Client: The target is the phosphocarrier protein HPr.

Target sequence: MNALSSQKDEIVREFPIVNQRGLHARASAKFVQLASGFNATVHVEKDGVKVGGTSIMGLMMLAASPGFSIRVTASGPQASEVIDALEQLVASRFGEEA

Starting minibinder: SVDAAVDAIAKGDPQGAAVMLEDYYDRYPGSFAEVTFRLARTALKEGDPEKAMVFLLVIRDLDPEGYERVIERLRRAQ

The two are predicted to dock like this:
């Protein structure tokens, strides 16, 4: 029996930050709102600091900006759906023109 | 008006106020760092360090030069 194989798998993906302001308050709020709509647990990590994907202040504290990536971890029943949605949100610059 | 916008930010919860502050920056970038720093100091005086921290993070993200100035002022105010 393999205890790791019996666990619901985590999905880990790296998202490059491509909007000028990075994870500023408005972008963090959109990230949190999107993540909160799925039955999944999300964490976000940068430079060894890991925060919950539903904490606006936590996301802001990562100081993620262009030239950095964030590591996003999703687990739970909708892990695949939420990580795909968050990847698209980040890649589209949170809907910002720059 | 500016006074009404600042009052609404002061009364908001920390995360909502942070978003309103970014809207304030878009309209009044020249006064942003000083206004936001005053709001952060008021939050500290009122015993709300989370709100103060969020406000300082907004300055850091939108006006890094202003952030350096206000952080230095905080160190000297001890």
């Amino acid at each position: 029996m393999n205890a790791l194989s019996s666990q619901k798998d985590e999905i880990v993906r790296e998202f490059p930050i491509v909007n000028q302001r990075g994870l500023h308050a408005r972008a963090s709020a959109k990230f949190v709102q999107l993540a909160s709509g799925f039955n999944a647990t999300v964490h976000v990590e940068k430079d060894g600091v890991k925060v919950g994907g539903t904490s606006i202040m936590g996301l802001m504290m990562l100081a993620a900006s262009p030239g950095f990536s964030i590591r996003v971890t999703a687990s739970g029943p909708q892990a695949s759906e939420v990580i795909d949605a968050l990847e698209q949100l980040v890649a589209s610059r949170f809907g910002e023109e720059a | 008006s500016v006074d009404a916008a600042v009052d609404a930010i002061a009364k908001g919860d920390p995360q909502g106020a942070a978003v309103m502050l970014e809207d304030y920056y878009d309209r009044y970038p020249g006064s942003f760092a000083e206004v936001t720093f005053r709001l952060a100091r008021t939050a500290l005086k009122e015993g709300d360090p989370e709100k103060a921290m969020v406000f300082l993070l907004v300055i850091r993200d939108l006006d890094p030069e202003g952030y350096e100035r206000v952080i230095e002022r905080l160190r000297r105010a001890q």

Consultant: The structures and binding effects are all computed, and none has been tested experimentally.

Client: What's the effect of Ala40Val/Asp61Gln on binding?

Consultant: Positive, by prediction. On binder helix 4, Asp61 rests against HPr's His24. The longer, neutral glutamine keeps that contact and hydrogen-bonds to the backbone of HPr's Arg21, though binder Arg60 loses a backbone hydrogen bond. Position 40 makes no steady contact, so Gln61 is the likelier contributor, but the mutations aren't separated. This design becomes the parent for further changes.

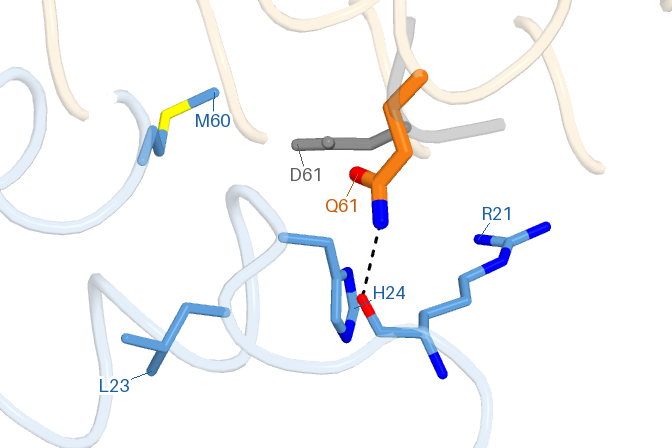
Asp61Gln near HPr's Arg21 and His24, with the old side chain gray, the new one orange and target residues blue. Each close-up shows one of several predicted models, with close polar atoms joined by dashes; the text counts only contacts that most of the models share.

Client: Does Glu22Arg/Asp26Tyr make this binder stickier?

Consultant: No, it's predicted to be far less sticky. On helix 2, Glu22 hydrogen-bonds to HPr's His24 and the backbone of its Ala25 and Arg26, while Asp26 forms a salt bridge with its Arg21. With both acids gone, the binder sits differently: Arg22 lies against HPr's Met57, and Tyr26 has no steady partner.

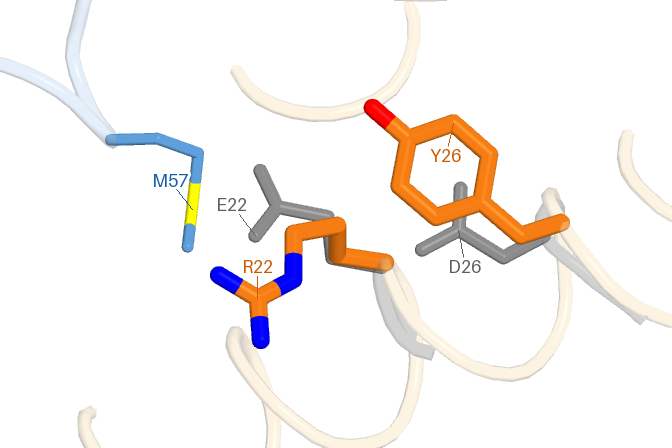
Glu22Arg/Asp26Tyr with HPr's Met57, the old binder overlaid on the new pose.

Client: If we introduce Val19Trp, should we expect an improvement?

Consultant: No, expect a steep decline. Val19, on helix 2, fits against HPr's Ala25 and Arg26. With tryptophan there is no reliable binding arrangement, probably because the ring is too large for that space.

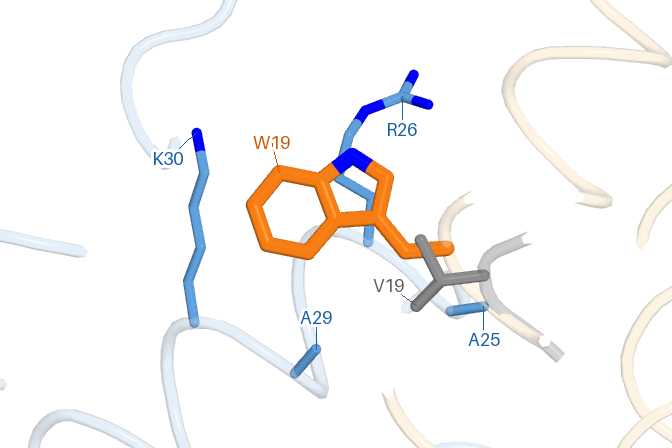
Val19Trp beside HPr's Ala25, Arg26, Ala29 and Lys30.

Client: Quick sanity check on Asp23Ala/Glu50Gln/Val54Ala/Leu57Val: gain, loss, or wash?

Consultant: A large predicted loss. Position 23 gives up its salt bridge to HPr's Arg26. On helix 4, position 50 lets go of HPr's Met57, although Ala54 still touches it, and Val57 keeps HPr's Met60 but no longer reaches its Met61. Both the missing charge pair and the thinner hydrophobic cover may matter.

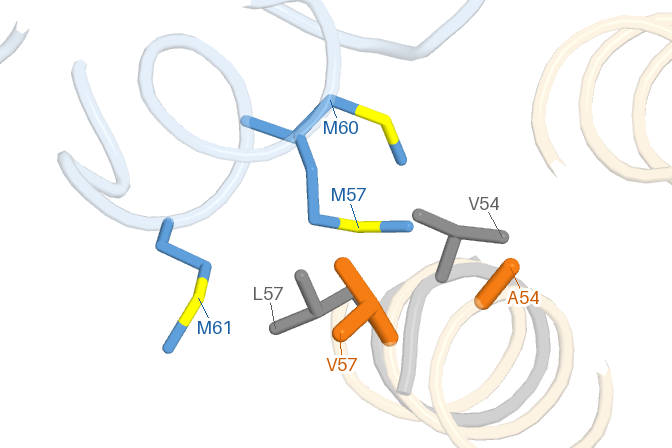
Leu57Val and Val54Ala with HPr's Met57, Met60 and Met61.

Client: Is the interaction likely to be reinforced by Gln15Leu?

Consultant: Yes, the prediction has it reinforced. Gln15, on helix 2, touches HPr's Ala29 and Ile56, whereas leucine lies against its Ala29, Val32 and Gln33. That largely nonpolar surface plausibly suits a hydrocarbon better than an amide. Binder Glu22 also gains a salt bridge to HPr's Arg21, and binder Val58 meets HPr's Met60. Leu15 is carried forward.

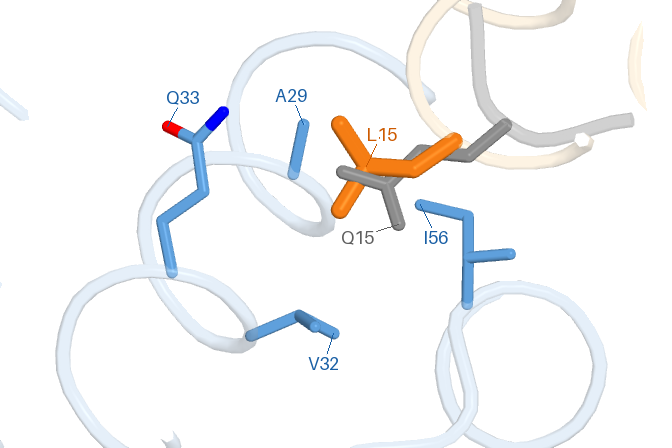
Gln15Leu among HPr's Ala29, Val32, Gln33 and Ile56.

Client: Rank Pro14Tyr/Glu22Gly/Asp26Tyr/Glu50Ala against the parent: which binds more strongly?

Consultant: The parent, by a wide predicted margin. This design can't be placed on HPr with confidence. In the parent, Glu22 and Asp26 both pair with HPr's Arg21 and Arg26, while Pro14 grazes its Ile56 and Glu50 touches its Met57. Losing the salt bridges is my main suspect, though the mutations are confounded.

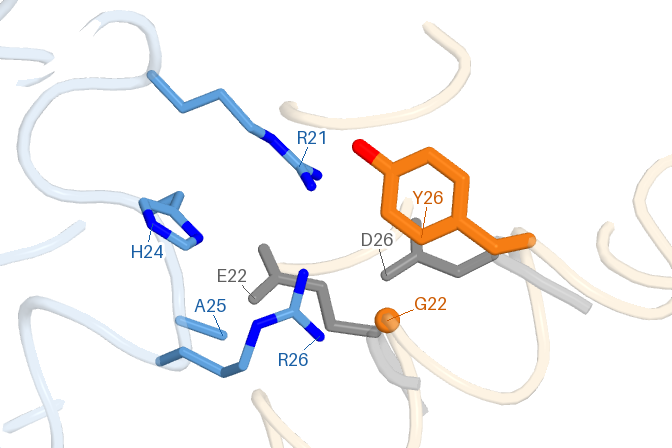
Glu22Gly and Asp26Tyr overlaid on the parent's pose, near HPr's Arg21, His24 and Arg26.

Client: What does Lys51Leu do to binding?

Consultant: Negative, as modeled. Neither side chain at this helix 4 position holds a contact with HPr. Elsewhere, binder Glu22 loses its salt bridge to HPr's Arg21, and binder Val58 leaves HPr's Met60. The effect may be indirect, with no clear mechanism.

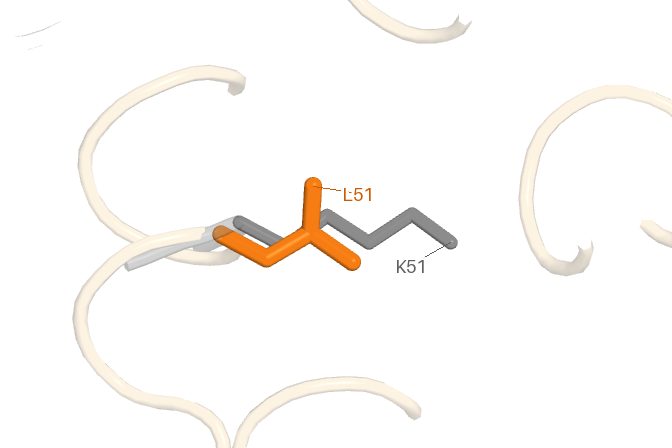
Lys51Leu, with no target residue close enough to show.

Client: Does Gly16Ser/Lys51Leu/Val54Ile/Glu72Ala make it stickier?

Consultant: Yes, stickier in the prediction. Only position 54 steadily touches HPr, at Met57 both before and after. Isoleucine's extra carbon may fit that flexible, nonpolar side chain more snugly, but no design isolates it. All four mutations enter the parent, including Lys51Leu, which is unfavorable alone.

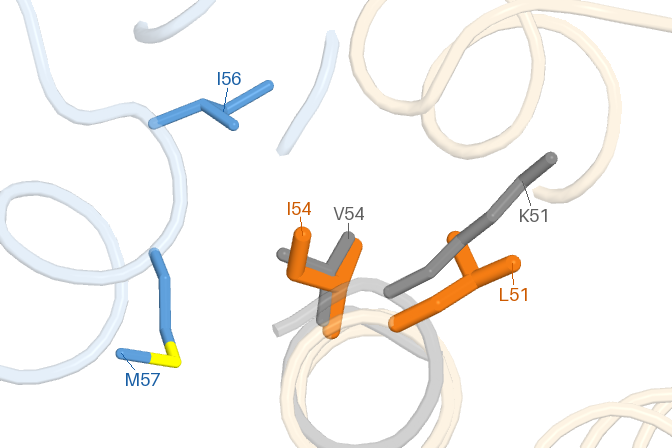
Val54Ile and Lys51Leu with HPr's Ile56 and Met57.

Client: Should we expect Leu15Trp/Val19Gly/Glu22Tyr/Leu57Met to improve the binder?

Consultant: No, expect a large decline. No dependable complex emerges, so I can only say what is replaced: Leu15 on the patch around HPr's Val32, Val19 against its Arg26, Leu57 against its Met60 and Met61, and Glu22 with its polar network. Any of these could contribute.

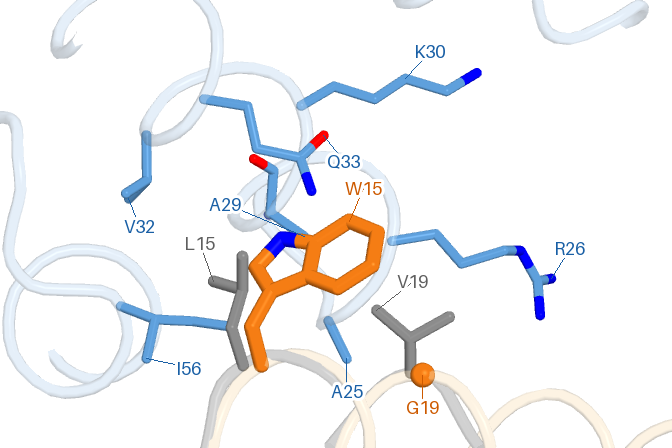
Leu15Trp and Val19Gly overlaid on the parent's pose, near HPr's Arg26, Ala29, Val32 and Ile56.

Client: Val19Gln/Glu50Met/Ile54Ser/Val58Asp: gain, loss, or wash?

Consultant: A heavy computed loss, with no trustworthy placement. In the parent, Val19 meets HPr's Arg26, Glu50 and Ile54 its Met57, and Val58 its Met60. A small polar serine and a charged aspartate are probably poor partners for methionines, though the other mutations may share the blame.

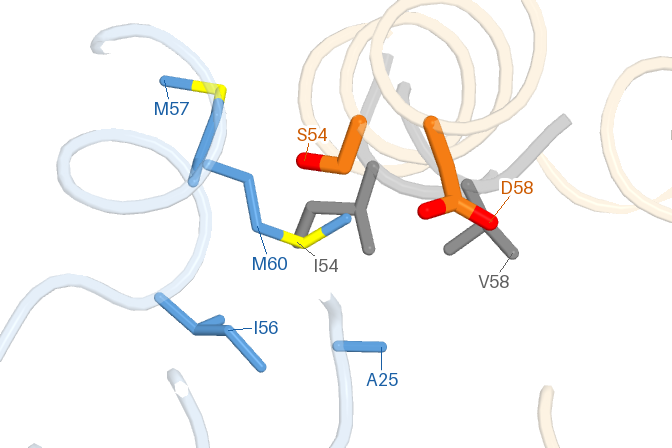
Val58Asp and Ile54Ser overlaid on the parent's pose, near HPr's Ile56, Met57 and Met60.

Client: Is Ala18Thr/Glu50Ala/Ile54Lys/Leu62Met likely to reinforce the interaction?

Consultant: No, it's predicted to undermine it badly, leaving the binding arrangement uncertain. The parent's Ala18 just brushes HPr's Ala25 and Ile56, and Leu62 leans on its Arg21. Threonine might crowd the first site, and Lys54 would bring a charge to where isoleucine covers HPr's Met57. Neither explanation is tested separately.

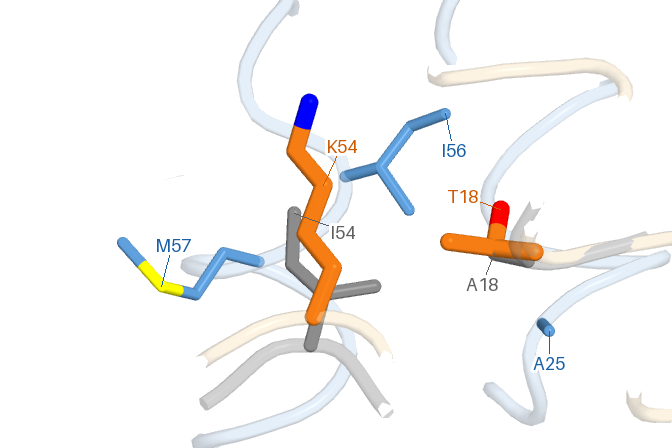
Ile54Lys and Ala18Thr with HPr's Ala25, Ile56 and Met57.

Client: Which binds more strongly, Gly12Ala/Pro14Arg/Tyr28His/Arg76Ala or the parent?

Consultant: The new design appears stronger in the model, and becomes the parent. None of the original residues steadily touches HPr, and afterward Arg14 only skims its Ile56, so contacts don't explain the gain. Replacing a loop glycine and a helix 2 proline might alter the binder's own backbone, but that is conjecture.

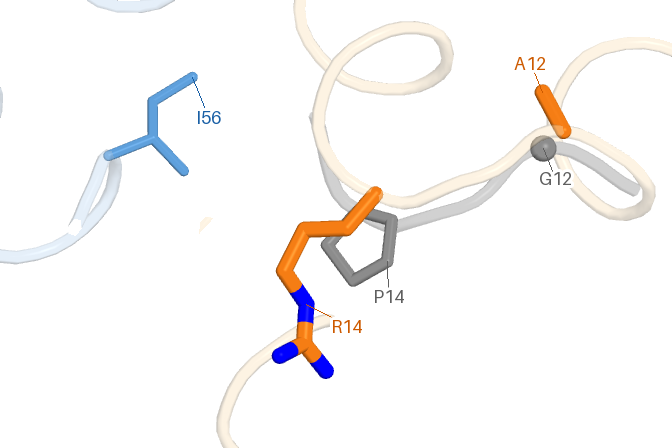
Pro14Arg and Gly12Ala with HPr's Ile56.

Client: What's the effect of Glu22Trp/Ile54Trp/Gln61His/Leu62Trp?

Consultant: Negative, and strongly so by prediction. The binder finds no convincing seat. In the parent, Glu22, Gln61 and Leu62 all engage HPr's Arg21, while Ile54 covers its Ile56 and Met57. Bulky rings could crowd both regions, besides displacing the acid at position 22.

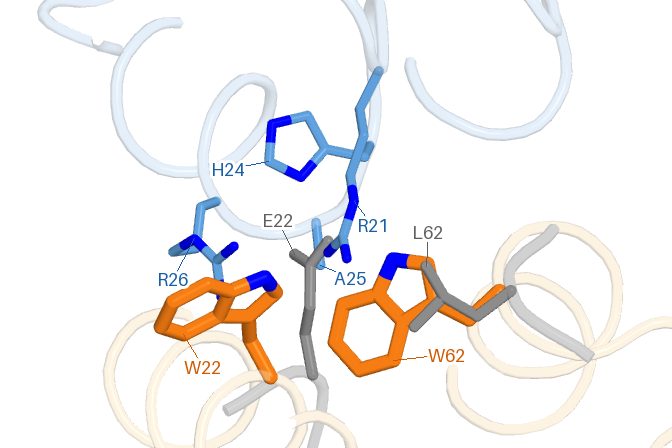
Glu22Trp and Leu62Trp overlaid on the parent's pose, near HPr's Arg21, His24 and Arg26.

Client: Does Glu50Val make the binder stickier?

Consultant: No, it's modeled as about equally sticky. Glu50 rests on HPr's Met57 without forming a salt bridge, and the shorter valine hardly reaches it. That suggests neither the charge nor the full contact matters much here. The parent keeps Glu50.

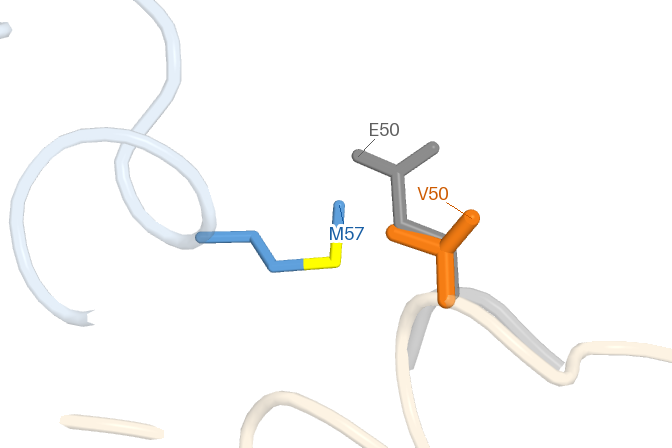
Glu50Val beside HPr's Met57.

Client: If we introduce Leu15Ala/Leu51Lys/Val58Ile/Ala72Glu, should the binder improve?

Consultant: No, expect a sharp decline. Leu15 covers HPr's Val32, Gln33 and Ile56, while alanine only grazes the last. Ile58 keeps HPr's Met60 and adds its Ala25, but binder Ile54 and Leu62 lose touch with HPr's Ile56 and Arg21, respectively. Positions 51 and 72 stay off the interface. Shrinking Leu15 is a plausible cause, though not an isolated one.

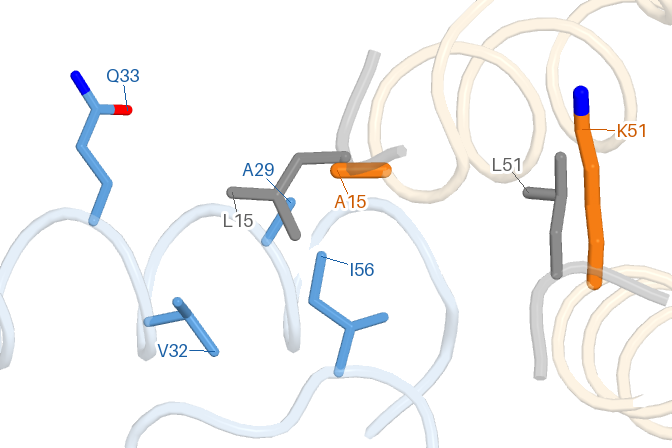
Leu15Ala and Leu51Lys with HPr's Ala29, Val32, Gln33 and Ile56.

Client: Quick check on Glu50Leu/Met53Tyr/Leu57His/Leu62Phe: gain, loss, or wash?

Consultant: A large loss is predicted. Leu50 still touches HPr's Met57, Tyr53 adds its Met61, and Phe62 adds its His24. But where Leu57 spans HPr's Met57, Met60 and Met61, histidine keeps only Met60, with a hydrogen bond to its backbone. Binder Glu22 also loses its salt bridge to HPr's Arg21. The new aromatic contacts apparently can't make up for the disturbed fit.

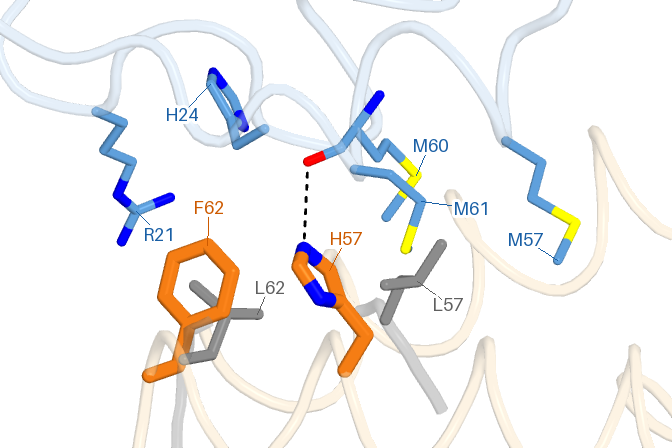
Leu57His and Leu62Phe with HPr's Arg21, His24, Met57, Met60 and Met61.

Client: Is the interaction likely to be reinforced by Val19Gln/Glu22Ser/Glu50Val/Gln61Phe?

Consultant: No, the model has it severely undermined, with no credible complex. Serine lacks Glu22's reach and charge, and phenylalanine can't reproduce Gln61's hydrogen bond to the backbone of HPr's Arg21. Gln19 also replaces a compact contact with HPr's Arg26. Since Glu50Val is neutral alone, suspicion falls on the other three.

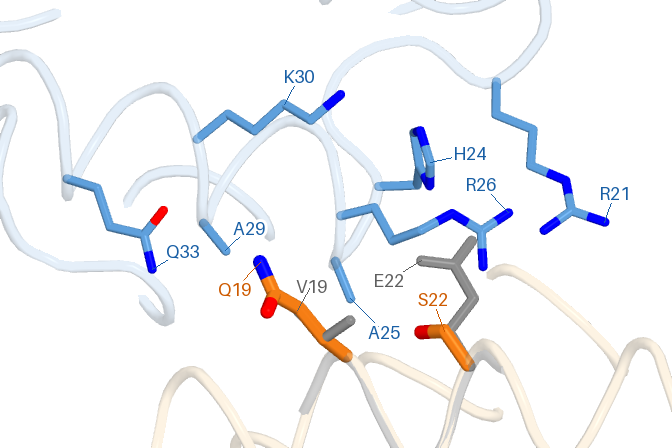
Glu22Ser and Val19Gln overlaid on the parent's pose, near HPr's Arg21, His24, Ala25 and Arg26.

Client: Rank Glu22Tyr against the parent: which is stronger?

Consultant: The parent is predicted to bind far more strongly. Tyrosine still hydrogen-bonds to HPr's Arg21 and His24, but loses the salt bridge and the hydrogen bonds to the backbone of HPr's Ala25 and Arg26. Those residues begin a helix, where exposed backbone NH groups typically welcome a negative charge. This single mutation suggests that the carboxylate itself matters.

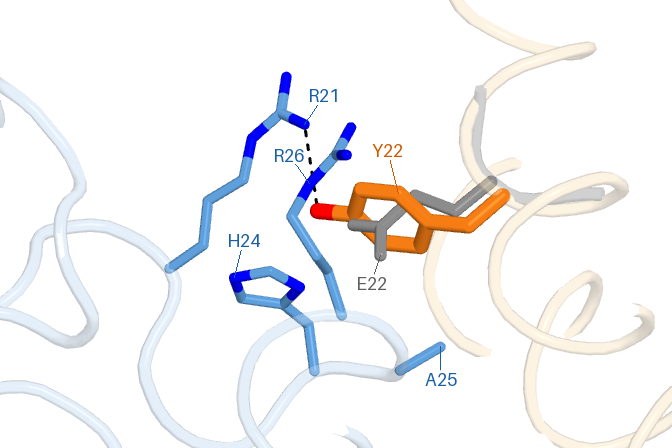
Glu22Tyr with HPr's Arg21, His24, Ala25 and Arg26.

Client: Which design is best overall?

Consultant: The current parent, which is predicted to bind far better than the start. It combines Ala40Val/Asp61Gln, Gln15Leu, Gly16Ser/Lys51Leu/Val54Ile/Glu72Ala and Gly12Ala/Pro14Arg/Tyr28His/Arg76Ala.

Its sequence: SVDAAVDAIAKADRLSAAVMLEDYYDRHPGSFAEVTFRLVRTALKEGDPELAMIFLLVIRQLDPEGYERVIARLRAAQ

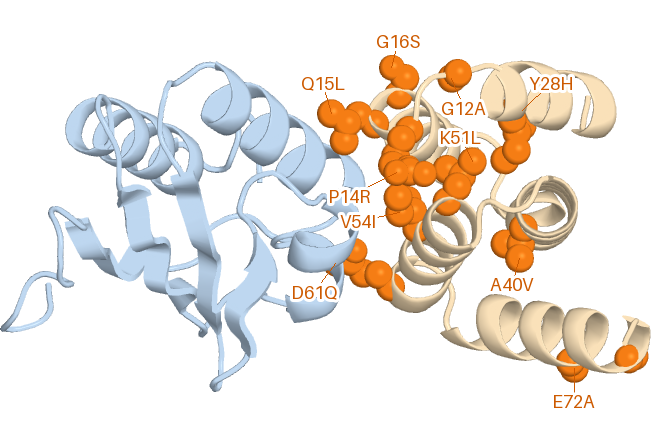
The final complex, with HPr pale blue, the binder pale orange and side chains that differ from the start as orange spheres.

Client: So what does HPr want from a binder?

Consultant: The predictions favor acids on binder helix 2 facing HPr's Arg21, His24 and Arg26. Glu22 has the clearest support, with Asp23 and Asp26 adding salt bridges. From helix 4, Gln61 offers a hydrogen bond to the backbone of HPr's Arg21, and Leu62 rests against the same residue.

They also favor aliphatic side chains of matching size: Leu15 on HPr's Val32, Gln33 and Ile56, a compact Val19 against its Arg26, and Ile54, Leu57 and Val58, helped by Met53, over its Met57, Met60 and Met61. Binder position 50 tolerates valine.

They argue against replacing Glu22 or putting tryptophan at position 19. Less certainly, because those mutations come in groups, they disfavor shrinking the hydrophobic contacts or setting polar and charged side chains against HPr's methionines at binder positions 54, 57 and 58.